# Mutations in a minibinder against HypA

The target was the hydrogenase maturation factor HypA from Actinomycetota: MHEIGLCEPFVEAIERRAAGRRVTAVRMRIGVLHRVVEPSLEQAFALVSAGTVAEGAAVELVTVPARAACPACGWQDETAEPVALCPACGASGTELIGGDELVLESITVAENGTPGASGTPREEVSSDVSGDSR

The starting design was an 84-residue minibinder: SNLYRIFINVVIDPNGNIHLTLSGPDLEEPLIDQEMIDIMFALARGEISADEFRRRIEARPYYRVVSVRRDKDGNVYITIIYEQ

A model of the two together, with the target as the first chain:
Amino acid sequence: MHEIGLCEPFVEAIERRAAGRRVTAVRMRIGVLHRVVEPSLEQAFALVSAGTVAEGAAVELVTVPARAACPACGWQDETAEPVALCPACGASGTELIGGDELVLESITVAENGTPGASGTPREEVSSDVSGDSR
Amino acid sequence: SNLYRIFINVVIDPNGNIHLTLSGPDLEEPLIDQEMIDIMFALARGEISADEFRRRIEARPYYRVVSVRRDKDGNVYITIIYEQ
């Protein structure tokens, strides 16, 4: 399944960045030419991330547009698919620019359920902070 | 030579969630390991100072802490450069 194959490397990259911490959100930049349908991506991500630190993470898809350019006449326009013939001049050999990105832009890592020591009874040392003393 | 520059932008919210954004080439080696995440949580919990955070991060080769800031809402913003 196309979206499952895309999600496998994303989950691997998420795991590398998360270092064992629970991930609550991810933002992916995916080029339009991959033809990703957001509900299918979310379903595929849920399947691939199950049992990983990314299980249950909210997925934000940013679709990155492509442009088609004609070197013969200089025509350009945004496109979601390859353009075989230039609509302005009829030349073959139009080029695609962008639209094939597969980029994990960001992750959000939660502070998991490892609480620090129960809070000190007092903050008796907190008032003498001299760190950034401007 | 081919230098790699990767920005690691970190936002630690008041609840301790860490938002990690990496800008630059995607390397196969992990740039953020569990010790770094632990140090980020320790900073968010107030268990270490920003100066101690900087010293521990910069002990690693190729890492430099560019800034550590807190906004009025209690978010902590960290920019780290990895450059080899």

The site on HypA comprised a helix bearing Arg16 and Arg17, the following loop from Ala19 to Arg21, and a strand running from Leu104 to Ala110, with Glu111 just beyond it. The binder's second strand lay alongside that strand, with Ile18 and Leu20 making backbone hydrogen bonds to target Val109 and Ile107. From the binder's first helix, Ile37, Asp38 and Phe41 met target Arg21, while Arg45 formed a salt bridge with target Glu111.

All structures and binding effects described here were computed, and would need to be confirmed by experiment.

## Phenylalanine in place of Ile37

This mutation greatly improved predicted binding. On the binder's first helix, isoleucine had rested against target Arg21 alone. The pose shifted, and phenylalanine kept that contact while also reaching target Ala18, Ala19 and Val109. The larger nonpolar ring probably filled the space between the target's helix, loop and strand more completely. This variant became the best design so far.

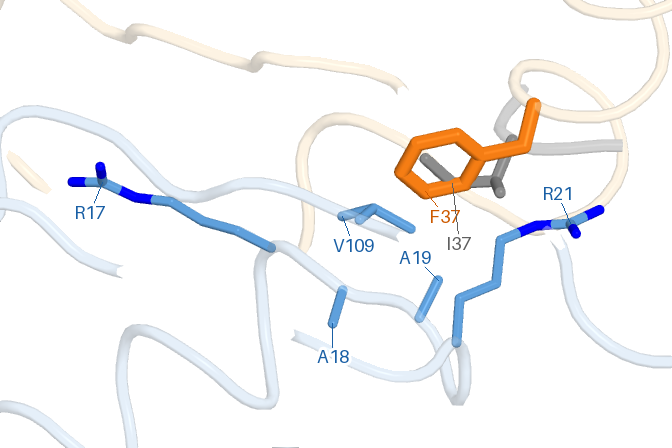
Phenylalanine in place of Ile37 near target Ala18, Ala19, Arg21 and Val109, with the old side chain gray, the new one orange and target residues blue. Dashes in these pictures mark polar contacts in a single prediction; the text counts only contacts that most of the models share.

## Glutamate in place of Leu27 and Ile32, glutamine in place of Glu29, tyrosine in place of Phe41

Together, these mutations greatly reduced predicted binding and were dropped. In a shifted pose, binder Gln29 hydrogen-bonded to target Arg17, binder Glu32 formed a salt bridge with target Arg16, and tyrosine packed much as Phe41 had. However, binder position 27 lost its backbone hydrogen bond to target Arg16, Gln34 its bond to target Ala19, and Phe37 its contact with target Val109. The losses may have outweighed the gains, though no single mutation could be blamed.

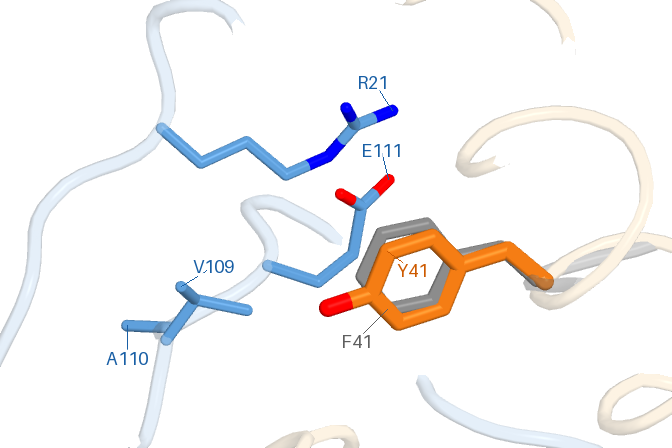
Tyrosine in place of Phe41 near target Arg21 and Glu111, with the old binder laid onto the new pose.

## Phenylalanine in place of Ile18, serine in place of His19, glutamine in place of Thr21, leucine in place of Glu29

Predicted binding was sharply reduced, and the set was not kept. As the pose moved, binder Phe18 added packing against target Val109, but Ser19 gave up histidine's hydrogen bond and packing with target Thr108. Binder Gln21 only grazed target Glu105, where threonine had packed, and position 29 stayed marginal. A looser fit between the paired strands was one possible cause.

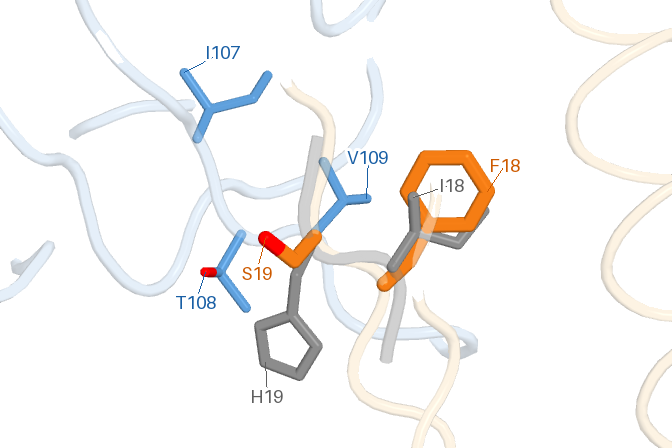
Phenylalanine in place of Ile18 and serine in place of His19, beside target Ile107, Thr108 and Val109.

## Glutamate in place of Asn17

This variant left predicted binding essentially unchanged, so Asn17 stayed. Asparagine had only brushed the end of the target strand. Glutamate hydrogen-bonded to target Thr24 and lay against Thr108, but these additions brought no evident benefit. Polar groups often gain little by exchanging water for a protein partner.

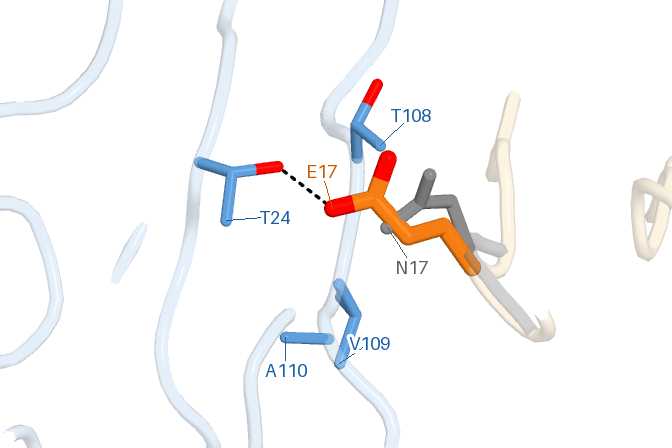
Glutamate in place of Asn17 near target Thr24 and Thr108, with the old binder laid onto the new pose.

## Aspartate in place of Glu28

Predicted binding was about the same, and Glu28 was retained. Although the pose shifted, either acid in this binder loop made only glancing contact with target Arg16, so shortening the side chain probably had little to disturb.

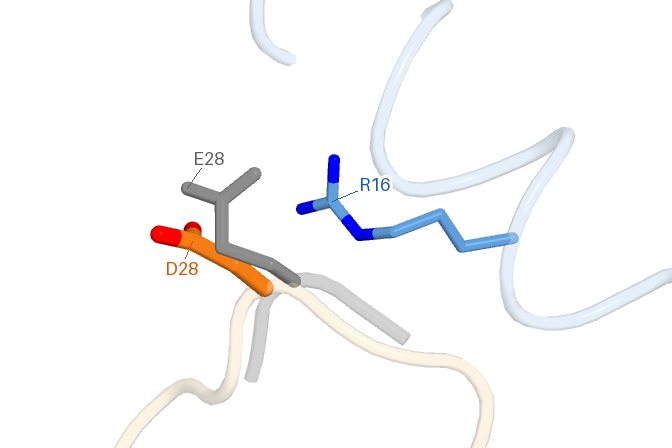
Aspartate in place of Glu28, near target Arg16.

## Serine in place of His19, glutamate in place of Leu22, tyrosine in place of Gln34, glutamine in place of Phe41

The combination reduced predicted binding and was set aside. In the shifted pose, binder Ser19 still hydrogen-bonded to target Thr108 but no longer packed there, while Glu22 gained a salt bridge with target Arg17. Binder Tyr34 traded hydrogen bonds with target Ala19 and Arg21 for one with Asn112 and packing against Gly20 and Arg21. Binder Gln41 lost the ring's contact with target Arg21. Disruption around the target loop may have mattered, but the effects could not be separated.

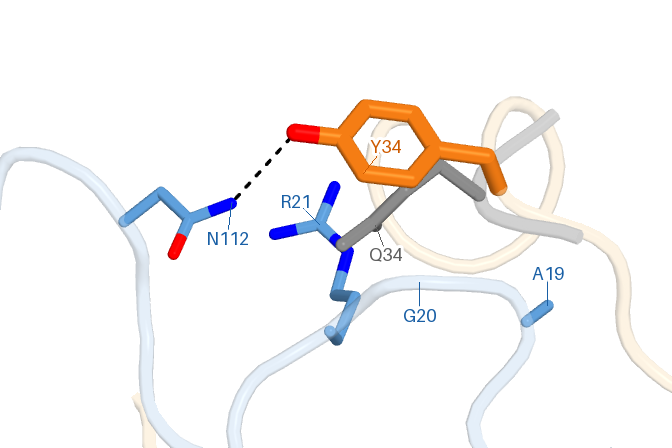
Tyrosine in place of Gln34, with target Ala19, Gly20, Arg21 and Asn112.

## Tryptophan in place of Asp26

With tryptophan here, predicted binding was reduced. Aspartate in the binder's loop had formed a salt bridge with target Arg16, whereas tryptophan leaned on target Ala13. Beside this arginine-bearing helix, a negative charge seemed more useful than added nonpolar surface. Asp26 stayed.

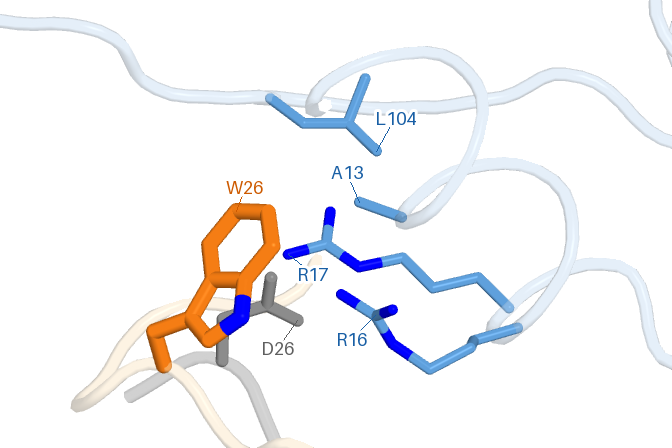
Tryptophan in place of Asp26, with target Ala13, Arg16, Arg17 and Leu104.

## Lysine in place of Phe37

Lysine greatly reduced predicted binding and was not kept. The ring had nestled among target Ala18, Ala19, Arg21 and Val109, but the variant could not be placed reliably, leaving its contacts unknown. Plausibly, it both removed nonpolar packing and brought a positive charge toward target Arg21.

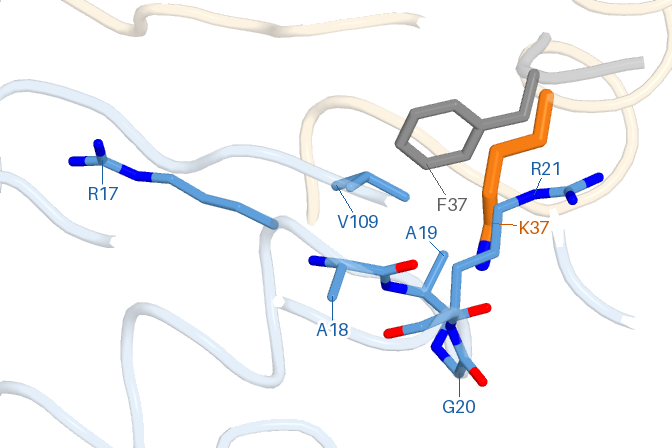
Lysine in place of Phe37, laid onto the earlier pose near target Ala18, Ala19, Arg21 and Val109.

## Isoleucine in place of Asn17

Predicted binding was reduced, so asparagine again remained. Isoleucine replaced light contacts with packing against target Ala110, and binder Gly16 gained a backbone hydrogen bond to target Glu111. These apparent gains did not explain the result.

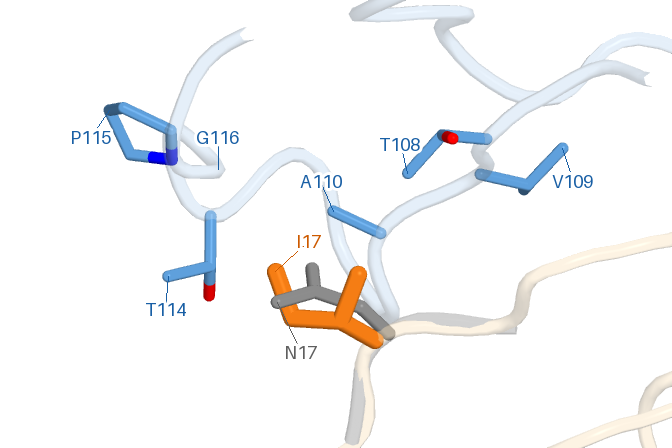
Isoleucine in place of Asn17 near target Thr108, Val109 and Ala110, with the old binder laid onto the new pose.

## Arginine in place of Phe37

This mutation left predicted binding greatly reduced, and Phe37 was retained. As with lysine, no dependable model of the complex emerged. Arginine is large and has a flat end group, but its charge probably suited neither target Arg21 nor the nonpolar residues that phenylalanine had touched.

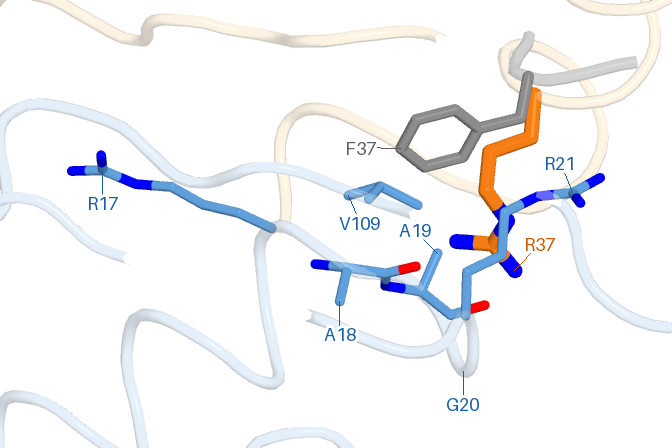
Arginine in place of Phe37, laid onto the earlier pose near target Ala18, Ala19, Arg21 and Val109.

## Valine in place of Leu20, leucine in place of Glu29 and Phe41, glycine in place of Asp38

A large reduction in predicted binding followed, and none of these mutations was carried forward. The variant's placement was too uncertain to assign contacts. Previously, binder Leu20 had packed against target Ile107, Asp38 had paired with target Arg21, and Phe41 had covered target Arg21 and Glu111, while Glu29 was peripheral. Several supports may have weakened at once, and glycine also tends to destabilize helices.

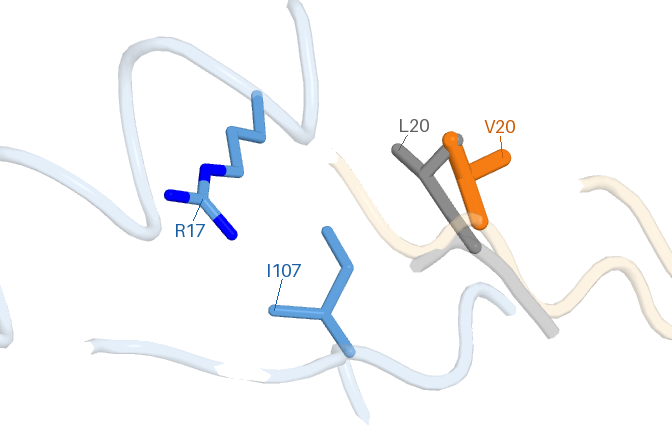
Valine in place of Leu20, laid onto the earlier pose near target Arg17 and Ile107.

## Threonine in place of Leu27

Threonine made no appreciable difference to predicted binding, and Leu27 stayed. Both residues hydrogen-bonded to target Arg16 through the binder's backbone, which likely explains why this side-chain exchange mattered so little.

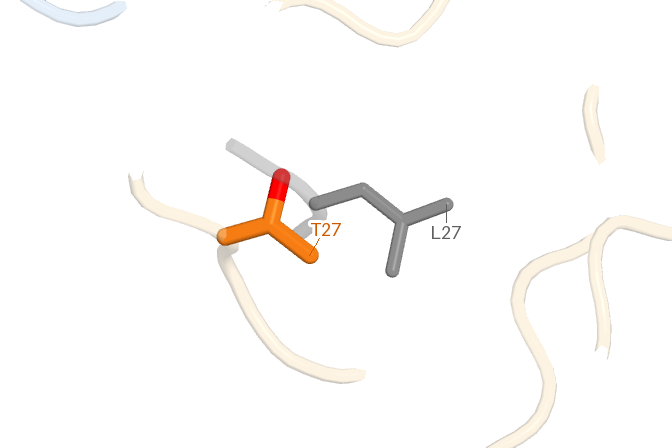
Threonine in place of Leu27, with no target residue close enough to be drawn.

## Arginine in place of Leu20

The variant showed reduced predicted binding and was dropped. Leucine had both packed against target Ile107 and bonded to its backbone. With arginine, the binder adopted a different pose, in which position 20 paired with target Val109 instead. The new side chain formed a salt bridge with target Glu111 but lay near the like charge of target Arg21. That bridge apparently could not compensate for repulsion and altered strand pairing.

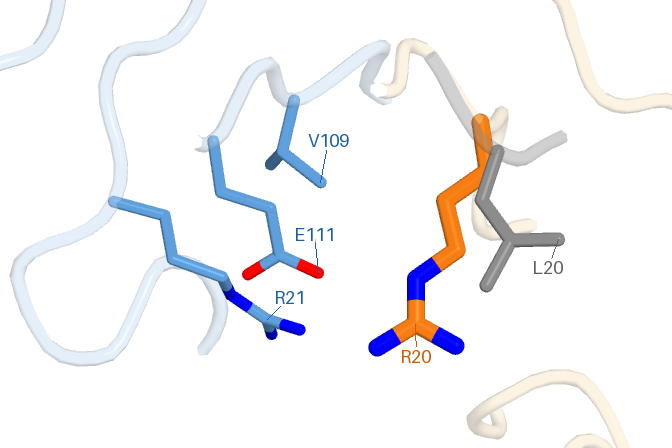
Arginine in place of Leu20 near target Arg21, Val109 and Glu111, with the old binder laid onto the new pose.

## Alanine in place of Ile18

Alanine improved predicted binding and joined Phe37 in the best design so far. The backbone hydrogen bond to target Val109 persisted, the pose shifted, and binder Gly16 gained a backbone bond to target Glu111. A smaller side chain may have let the strands settle together more easily. The new bond was unlikely to be the whole explanation, since it had also appeared with isoleucine in place of Asn17.

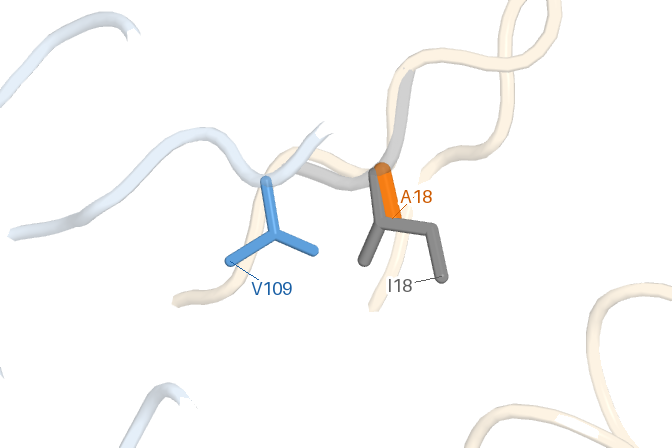
Alanine in place of Ile18 beside target Val109, with the old binder laid onto the new pose.

## Glutamate in place of His19

Predicted binding was improved, and this mutation was also carried forward. Histidine had hydrogen-bonded to and packed against target Thr108. After a shift in pose, glutamate made those kinds of contact with target Ser106 and added a salt bridge to target Arg27. Charge pairing probably supplied the advantage, something the serine in earlier combinations could not offer.

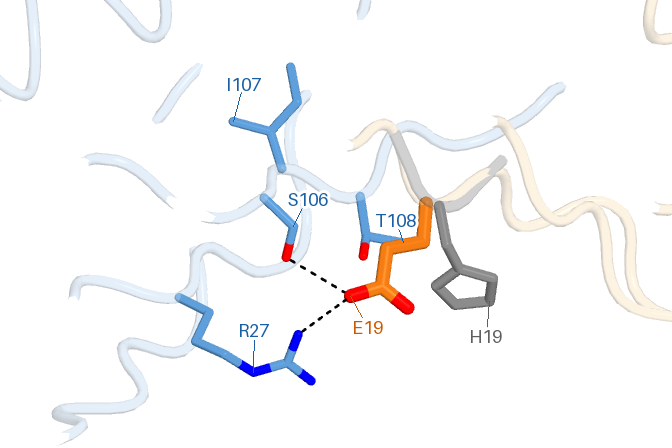
Glutamate in place of His19, with target Arg27, Ser106, Ile107 and Thr108.

## Histidine in place of Phe37

Compared with the best design so far, this variant had reduced predicted binding. Phenylalanine had been lying against target Arg21 and Val109, whereas histidine, in a different pose, touched and hydrogen-bonded to target Glu111. A smaller, more polar ring seemed a poor substitute, suggesting that aromatic character alone was insufficient. Phe37 remained.

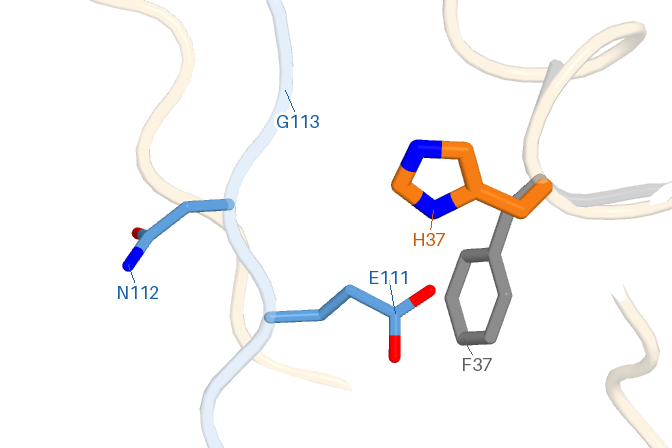
Histidine in place of Phe37 near target Glu111, Asn112 and Gly113, with the old binder laid onto the new pose.

## Glutamate in place of Asp26

Predicted binding was effectively unchanged, and the variant was not adopted. The longer acid kept the salt bridge to target Arg16 and added another to target Arg17. Taken with the tryptophan result, this suggested that having a negative charge here mattered more than its reach.

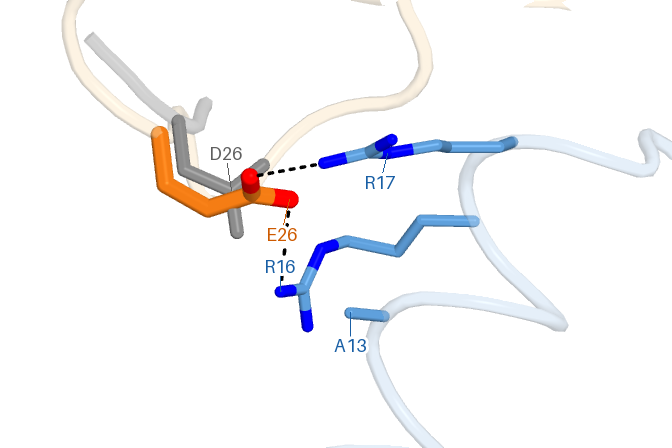
Glutamate in place of Asp26, with target Ala13, Arg16 and Arg17.

## Glutamate in place of Phe7 and Asp26, tyrosine in place of Leu22, proline in place of Leu27

These mutations together improved predicted binding and were all kept. Binder Tyr22 packed against target Arg17, as leucine had, and made a backbone hydrogen bond with target Glu105. Binder Glu26 moved its salt bridge from target Arg16 to Arg17 and touched Ala13. Binder Pro27 preserved the backbone bond to target Arg16, while position 7 had no consistent target contact before or after.

Elsewhere, binder Thr21 regained packing against target Glu105, and Gln34 a hydrogen bond to target Arg21. Since Glu26 alone had been neutral, the gain probably involved the other mutations, but none could be credited individually.

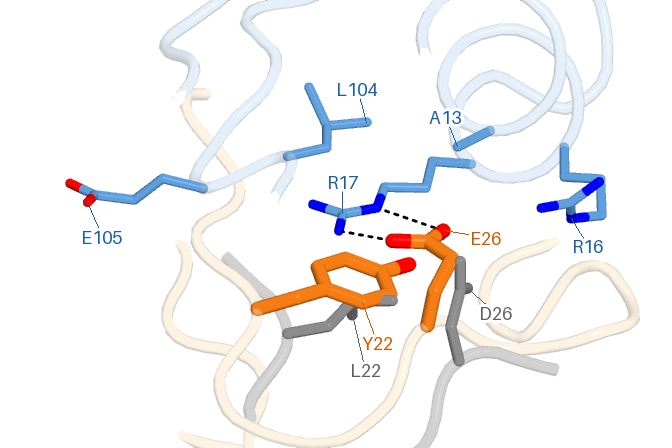
Glutamate in place of Asp26 and tyrosine in place of Leu22, with target Ala13, Arg16, Arg17 and Glu105.

## The final design

The best design overall carried Glu7, Ala18, Glu19, Tyr22, Glu26, Pro27 and Phe37. Its interface was modelled with confidence, and its predicted binding was greatly improved over the start.

Its sequence was: SNLYRIEINVVIDPNGNAELTYSGPEPEEPLIDQEMFDIMFALARGEISADEFRRRIEARPYYRVVSVRRDKDGNVYITIIYEQ

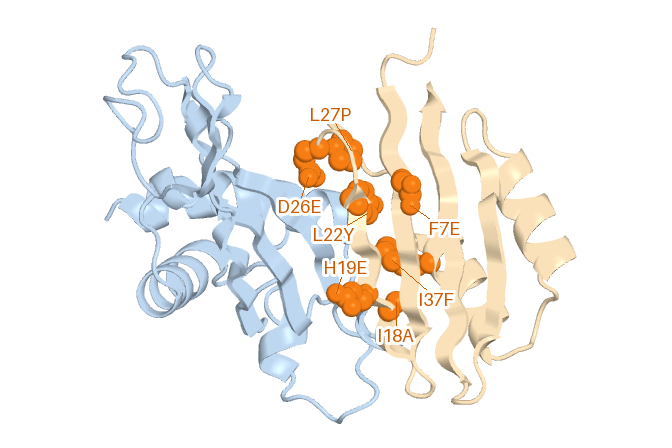
The whole final complex, with the target pale blue, the binder pale orange and side chains that differ from the start as orange spheres.

## What HypA wanted from a binder

The predictions favored a binder strand paired with the target's, through backbone bonds from binder positions 16, 18, 20 and 22 to target Glu111, Val109, Ile107 and Glu105. Along that strand, they preferred a small alanine at 18, a glutamate at 19 facing target Arg27, and a nonpolar leucine at 20. Tyrosine at 22 was supported only as part of a combination.

The clearest preference was for a large nonpolar ring at binder position 37, against target Ala18, Arg21 and Val109. Nearby, binder Gln34, Asp38, Phe41 and Arg45 engaged target Arg21 or Glu111, although none was tested alone. In the binder's loop, either acid at 26 suited the target's helical arginines, while leucine, threonine and proline at 27 all preserved the backbone contact.

The predictions argued against positive charge at binder positions 20 and 37, histidine at 37, tryptophan at 26 and isoleucine at 17. Overall, they favored keeping the strand pairing and Phe37 packing intact, and placing acids opposite target arginines where those contacts were left undisturbed.